We start with a 68-residue minibinder that lays its first helix across a helical face of its target, ATP synthase subunit delta from the Terrabacteria group. Every structure and binding outcome here comes from computation, not experiment.

Here is the target: MASAAKRYAQAVVELATERGTLDDWQRDLNVLAEFMARQDMAPLFQSPNVPEAQKEQMLDTALADAQPEARNLAKMLIARERLAIVPRLVTEFTKARMAVQGIVVADVTTAEPLSARGEIEMRARLQEMFGKQVELHMHTDPDIIGGLIVRVGDQLIDGSVVNQLRVLRNRLATGAITP

And here is the starting design: QESYKDELMRGIILGMLKEKGVIVDSFTYNSKTGKFRYSIKGKEYEAYSNSYDEIVKKVEKAFEAALN

Predicted structure:
Amino acid sequence: MASAAKRYAQAVVELATERGTLDDWQRDLNVLAEFMARQDMAPLFQSPNVPEAQKEQMLDTALADAQPEARNLAKMLIARERLAIVPRLVTEFTKARMAVQGIVVADVTTAEPLSARGEIEMRARLQEMFGKQVELHMHTDPDIIGGLIVRVGDQLIDGSVVNQLRVLRNRLATGAITP
Amino acid sequence: QESYKDELMRGIILGMLKEKGVIVDSFTYNSKTGKFRYSIKGKEYEAYSNSYDEIVKKVEKAFEAALN
């Protein structure tokens, strides 16, 4: 259930924040979700014919290096027949963790791929603009109007139009010639 | 009523106890106060901690004492 997944994720974020283990929990939950999503594993976790003990043994192997807390969360979900919420739980945990840590996701679309230096500069400028850490997700679309589209949360920032106007005005003021 | 955080804590602790072969009749945890209650062979216990390791060790010790 989507609402139970969100509630568990919030509870995990609370516990992890109190204990300073947010990054450890993110790692462990990612391992759990990736293991369960494997093509050879997913049918087994979804099957009512696979004994609970067998599902637990599979998780003991996959989560051998995980925190005991994460391993036992997974086993609790098996016992309550709620393992299906894990993909949504991890998504909701990631979202809540980023909010607590002041990290925002920026989806940036450019007409051409940015260089590594260009990505560093873009992230730095977005961090200055929003006053928060930024995780960049880069996309390339040669058909975009302008040269740059930035989405942060619900905000769409069309920097290509603004940048074009600023570049043109500056070039006219300095006598530089551009197309 | 048990919050999602209390439910989560109880599930984690019960799993850790099960891994050690410790059997309890009941276990509850209040994450706001750190208070936990457990019952072993009909006797009830109450203590305080926010550490999984401390809680598991204390319940394990009481369980081992009850076997003697």

Along that first helix, the binder's Tyr4 rests against the target's Ala4, Arg7 and Tyr8, while its Leu8 sits among the target's Ala11, Val12, Leu15 and Leu73. Charges flank this patch: binder Lys5 pairs with target Glu14 and Glu18, and binder Glu7 with target Arg80 and Arg82. From the second helix, the binder's Tyr52 reaches the target's Arg19 and Glu69. We compare each new design with the best so far, which we call the baseline.

With Y4W and E7A, the binder is predicted to hold the target far less firmly. No reliable bound arrangement emerges, so we can only reason from the old contacts. Alanine cannot make binder Glu7's salt bridges or its hydrogen bond to target Tyr8, and tryptophan may be too bulky for the tyrosine's place. Either substitution could be responsible, and we keep neither.

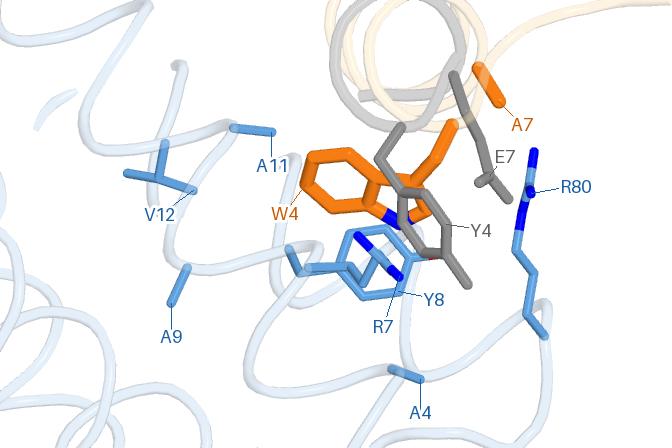
Y4W and E7A are overlaid near target Ala4, Arg7, Tyr8 and Arg80, with old side chains gray, new ones orange and target residues blue. These views use one predicted model apiece and draw its polar contacts as dashes; the discussion ignores those that don't recur across predictions.

Introduce Q1D and S51N, and what you get is an improvement in predicted binding. Both sit in binder loops. Position 1 has no lasting contact before or after, and Asn51 only grazes target Arg19, as serine did. Binder Glu19 even loses its hydrogen bond to target Asn72, so the contacts don't explain the gain. This pair goes into the baseline.

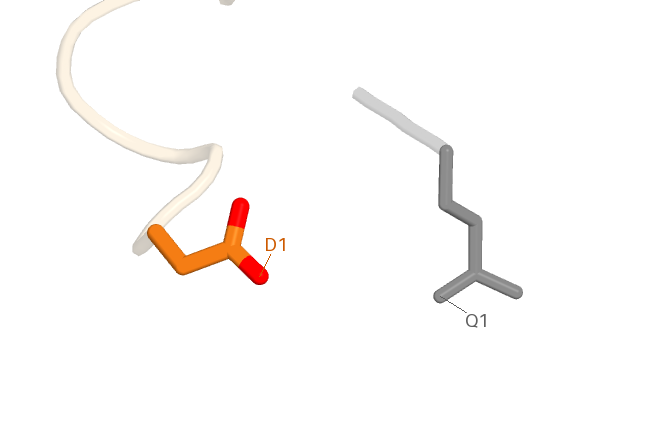
Q1D is shown with no target residue near enough to draw.

In modelled binding, the variant with I12T and G15R falls far short of the baseline, and it finds no convincing position on the target. In the binder's first helix, Ile12 lay against target Glu69, and Gly15 just brushed target Asn72. Threonine offers less nonpolar surface, and arginine may crowd a spot where glycine needed almost no room, but we can't separate the two effects.

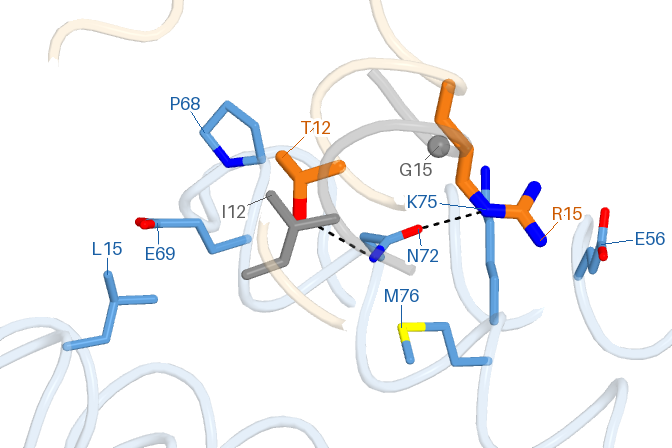
I12T and G15R appear with target residues including Leu15, Glu69 and Asn72.

Looking at G11V and E19Q, the computed binding verdict is unfavorable. The binder's Val11 does settle against target Asn72 and Met76, which glycine hardly reached, while its Gln19 gives up faint contacts with target Pro68, Arg71 and Asn72. Further back on that helix, binder Tyr4 loses target Ala4, and binder Lys5 loses its salt bridge to target Glu14. Perhaps filling one gap nudges the helix away elsewhere, though the lost charge may matter too.

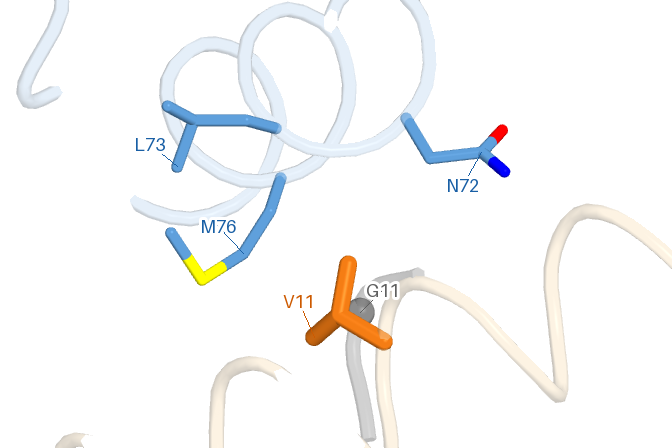
G11V is shown beside target Asn72, Leu73 and Met76.

With M16Y and K18Y, both in the first helix, the binder is expected to grip the target less firmly. Where methionine only skimmed target Asn72, the binder's Tyr16 lies against target Pro68 and Glu69 and hydrogen-bonds to the latter. Its Tyr18, however, loses the lysine's light contact with target Glu56. Removing a positive charge near that acid may cost more than the new contacts return.

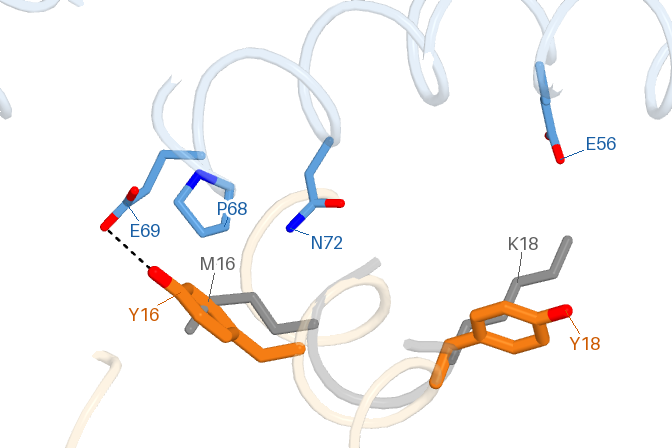
M16Y and K18Y appear with target Glu56, Pro68, Glu69 and Asn72.

Introduce Y4F and E7D, and you get a decline in predicted binding. The binder's Phe4 keeps the tyrosine's neighbors but lacks its hydroxyl. Its Asp7 still hydrogen-bonds to target Tyr8 and pairs with target Arg80, but, being a carbon shorter, no longer lies against that arginine. Both changes are conservative, and either the hydroxyl or the reach could be what is missed.

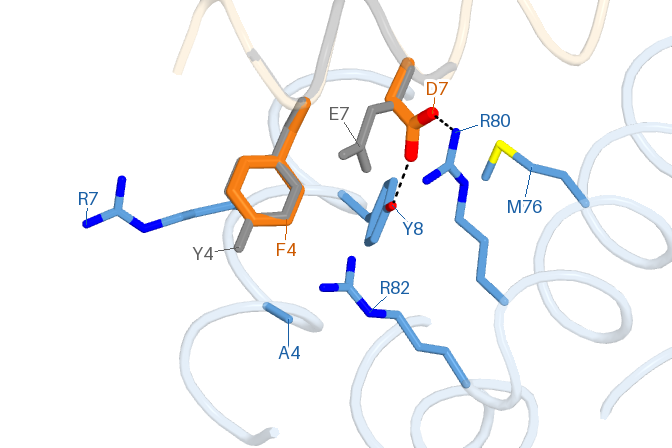
Y4F and E7D are shown among target residues including Arg7, Tyr8, Arg80 and Arg82.

The predicted binding of the K5N and I12L variant underperforms the baseline by a wide margin, with no dependable placement on the target. Asparagine cannot replace binder Lys5's salt bridges to target Glu14 and Glu18. Leucine is about as nonpolar as the binder's Ile12, but it branches differently and may fit less well against target Glu69. Charge, shape or both could be at work.

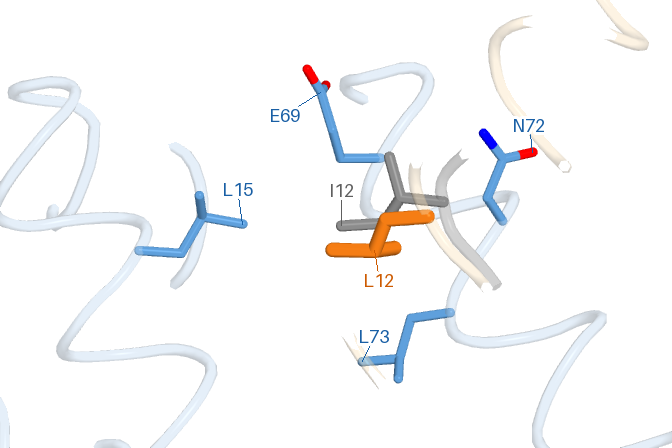
I12L appears beside target Leu15, Glu69, Asn72 and Leu73.

Looking at K18E, the modelled verdict on binding is strongly unfavorable. This substitution alone leaves the binder without a well-defined bound position, although its Lys18 only grazed target Glu56. A likely reason is that an attraction has become a repulsion, since charges act on each other without close contact. That would fit the milder decline of the design with a neutral tyrosine here.

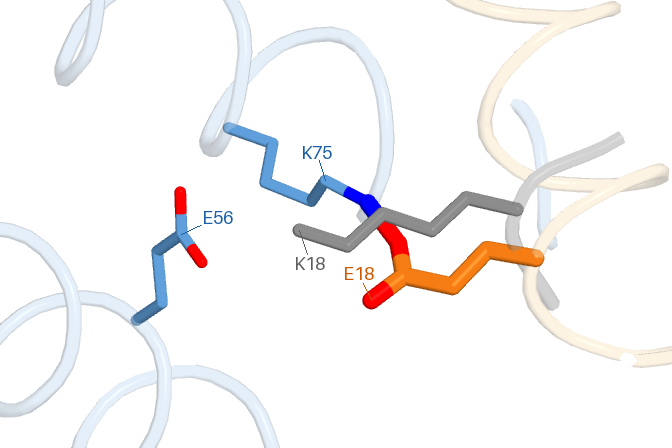
K18E is shown with target Glu56 and Lys75.

With Y4F and N51L, the binder's predicted hold on the target is weaker. This time its Phe4 loses target Ala4, while its Leu51 brushes target Arg19 much as asparagine did. That arginine loses a hydrogen bond with binder Tyr52 and a salt bridge with binder Asp53. Gains elsewhere, including a salt bridge from binder Glu19 to target Lys75, apparently don't compensate. Both Phe4 designs trail the baseline, but neither tests it alone.

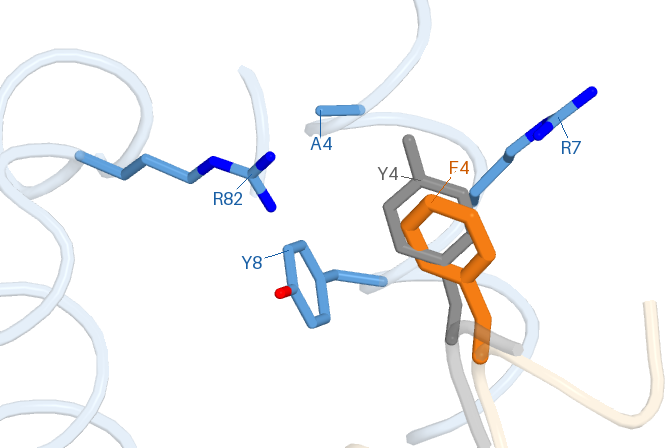
Y4F appears with target Ala4, Arg7, Tyr8 and Arg82.

Introduce K5L and Y52K, and what you get is a steep drop in computed binding, with no trustworthy model of the complex. Leucine removes the charge that paired binder Lys5 with target Glu14 and Glu18. The binder's Tyr52 lay against target Leu15, Arg19 and Glu69 and hydrogen-bonded to the last two, and a lysine there may be repelled by the arginine. Both designs that replace Lys5 fare very poorly, though each carries a second substitution.

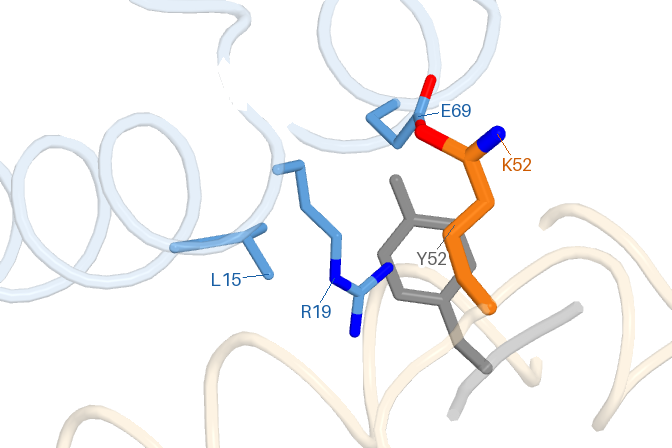
Y52K is shown with target Leu15, Arg19 and Glu69.

The R10Y variant's expected binding underperforms the baseline. The binder's Arg10, on the first helix, sits close to target Arg80, so you might think removing a like charge would help. The tyrosine finds no lasting partner, and binder Asp1 gains a salt bridge to target Arg7. These contacts don't account for the decline, and the arginine stays.

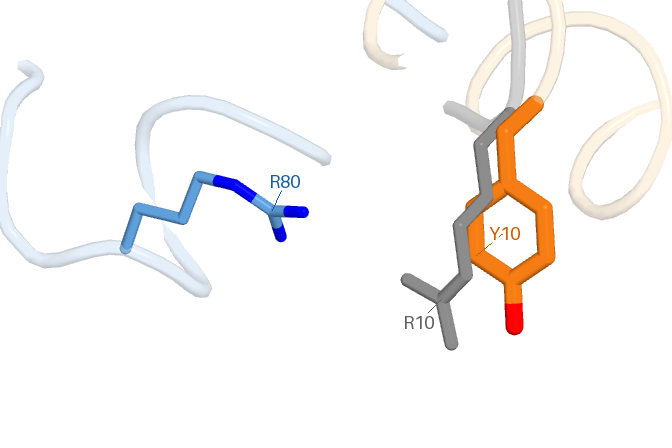
R10Y is shown next to target Arg80.

Looking at M16H, the predicted binding verdict is unfavorable. Histidine makes only glancing contact with target Glu69 and Asn72, hardly more than methionine did. Elsewhere, binder Ile12 picks up target Trp25, but binder Tyr52 loses its contact with target Leu15 and its hydrogen bond to target Arg19. The cost may therefore come from a small shift in how the binder sits.

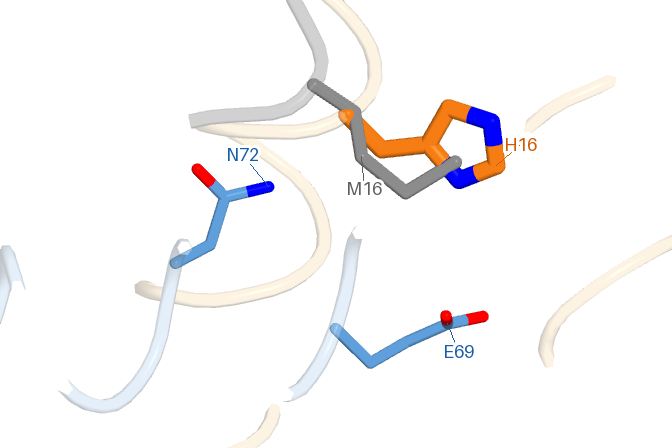
M16H appears beside target Glu69 and Asn72.

With Y52T, the binder is predicted to hold the target more firmly. On the binder's second helix, threonine keeps the hydrogen bonds to target Arg19 and Glu69 and still rests on Glu69, while giving up the ring's packing against target Leu15 and Arg19. Meanwhile binder Met9 gains contact with target Leu15, and binder Ile12 with target Trp25 and Leu73. A hydroxyl on a smaller side chain may let the first helix settle in more closely. We carry Y52T forward.

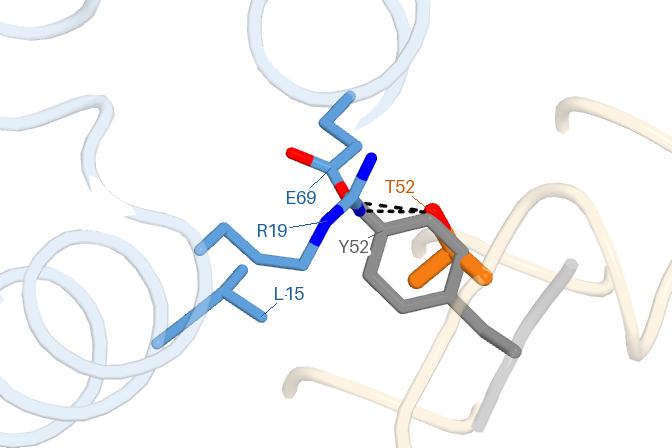
Y52T is shown among target Leu15, Arg19 and Glu69.

Introduce F36L and E44T, and you get essentially no shift in modelled binding. These positions lie on the binder's second and third strands, and neither makes lasting contact with the target before or after, which probably explains why so little changes. The baseline stays as it is.

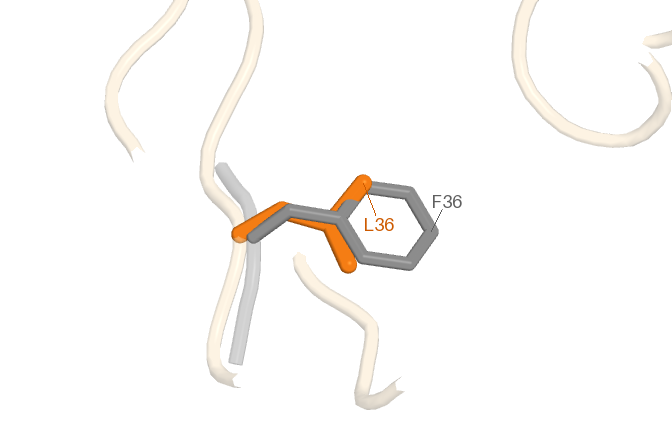
F36L appears with no target residue close enough to include.

The N30K and D53W variant outperforms the baseline in computed binding. Position 30, on the binder's first strand, has no lasting target contact either way. On its second helix, Trp53 trades the aspartate's salt bridge to target Arg19 for a broad contact with target Arg19, Pro68 and Glu69, plus a hydrogen bond to Glu69. Nearby, binder Asn50 and Thr52 gain target Glu18 and Leu15, respectively. Binder Leu8 exchanges target Ala11 and Val12 for Tyr8, and binder Lys5 loses its bridge to target Glu18. The large ring plausibly helps, but it isn't tested alone, and we keep both substitutions.

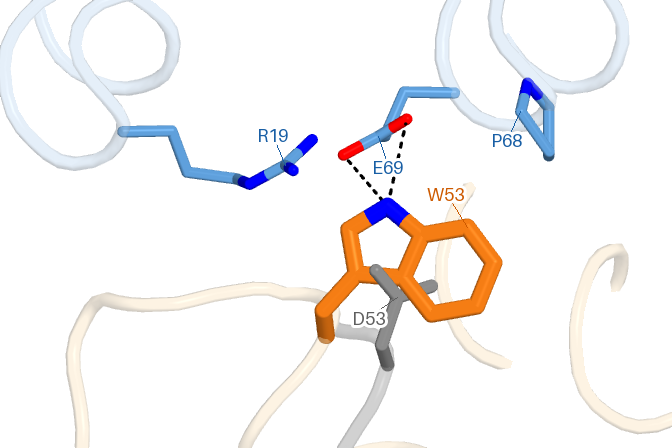
D53W is shown with target Arg19, Pro68 and Glu69.

Looking at K35E, the expected effect on binding is about neutral. Neither lysine nor glutamate engages the target from this spot on the binder's second strand, which may be why this charge reversal is tolerated. We leave Lys35 in place.

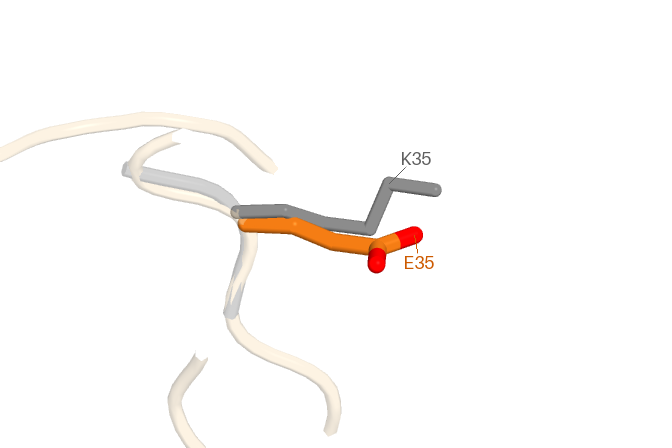
K35E appears with no target residue within drawing range.

The best design carries Q1D, N30K, S51N, Y52T and D53W, and its predicted binding is far better than the starting design's, with a confidently modelled interface.

Here is its sequence: DESYKDELMRGIILGMLKEKGVIVDSFTYKSKTGKFRYSIKGKEYEAYSNNTWEIVKKVEKAFEAALN

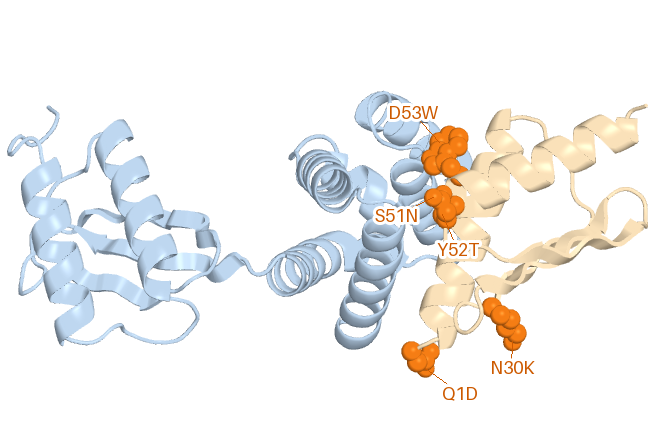
The whole final complex shows the target in pale blue and the binder in pale orange, with side chains that differ from the start as orange spheres.

So what does this target want? The predictions favor a binder helix with tyrosine at position 4 and nonpolar Leu8, Met9 and Ile12 against the patch around target Tyr8, Leu15 and Leu73. They favor matching charges alongside, with binder Lys5 facing target Glu14, binder Glu7 facing target Arg80 and Arg82, and binder Lys18 near target Glu56. On the second helix, they favor a small hydroxyl-bearing threonine at 52, and the best design sets a broad tryptophan beside it at 53, both hydrogen-bonding to target Glu69.

The clearest thing to avoid is an acid at binder position 18, followed by tyrosine at 10 and histidine at 16. The predictions also disfavor designs that alter the binder's Tyr4, Lys5, Glu7 or Ile12, or enlarge its Gly11 or Gly15, although those warnings all rest on paired substitutions.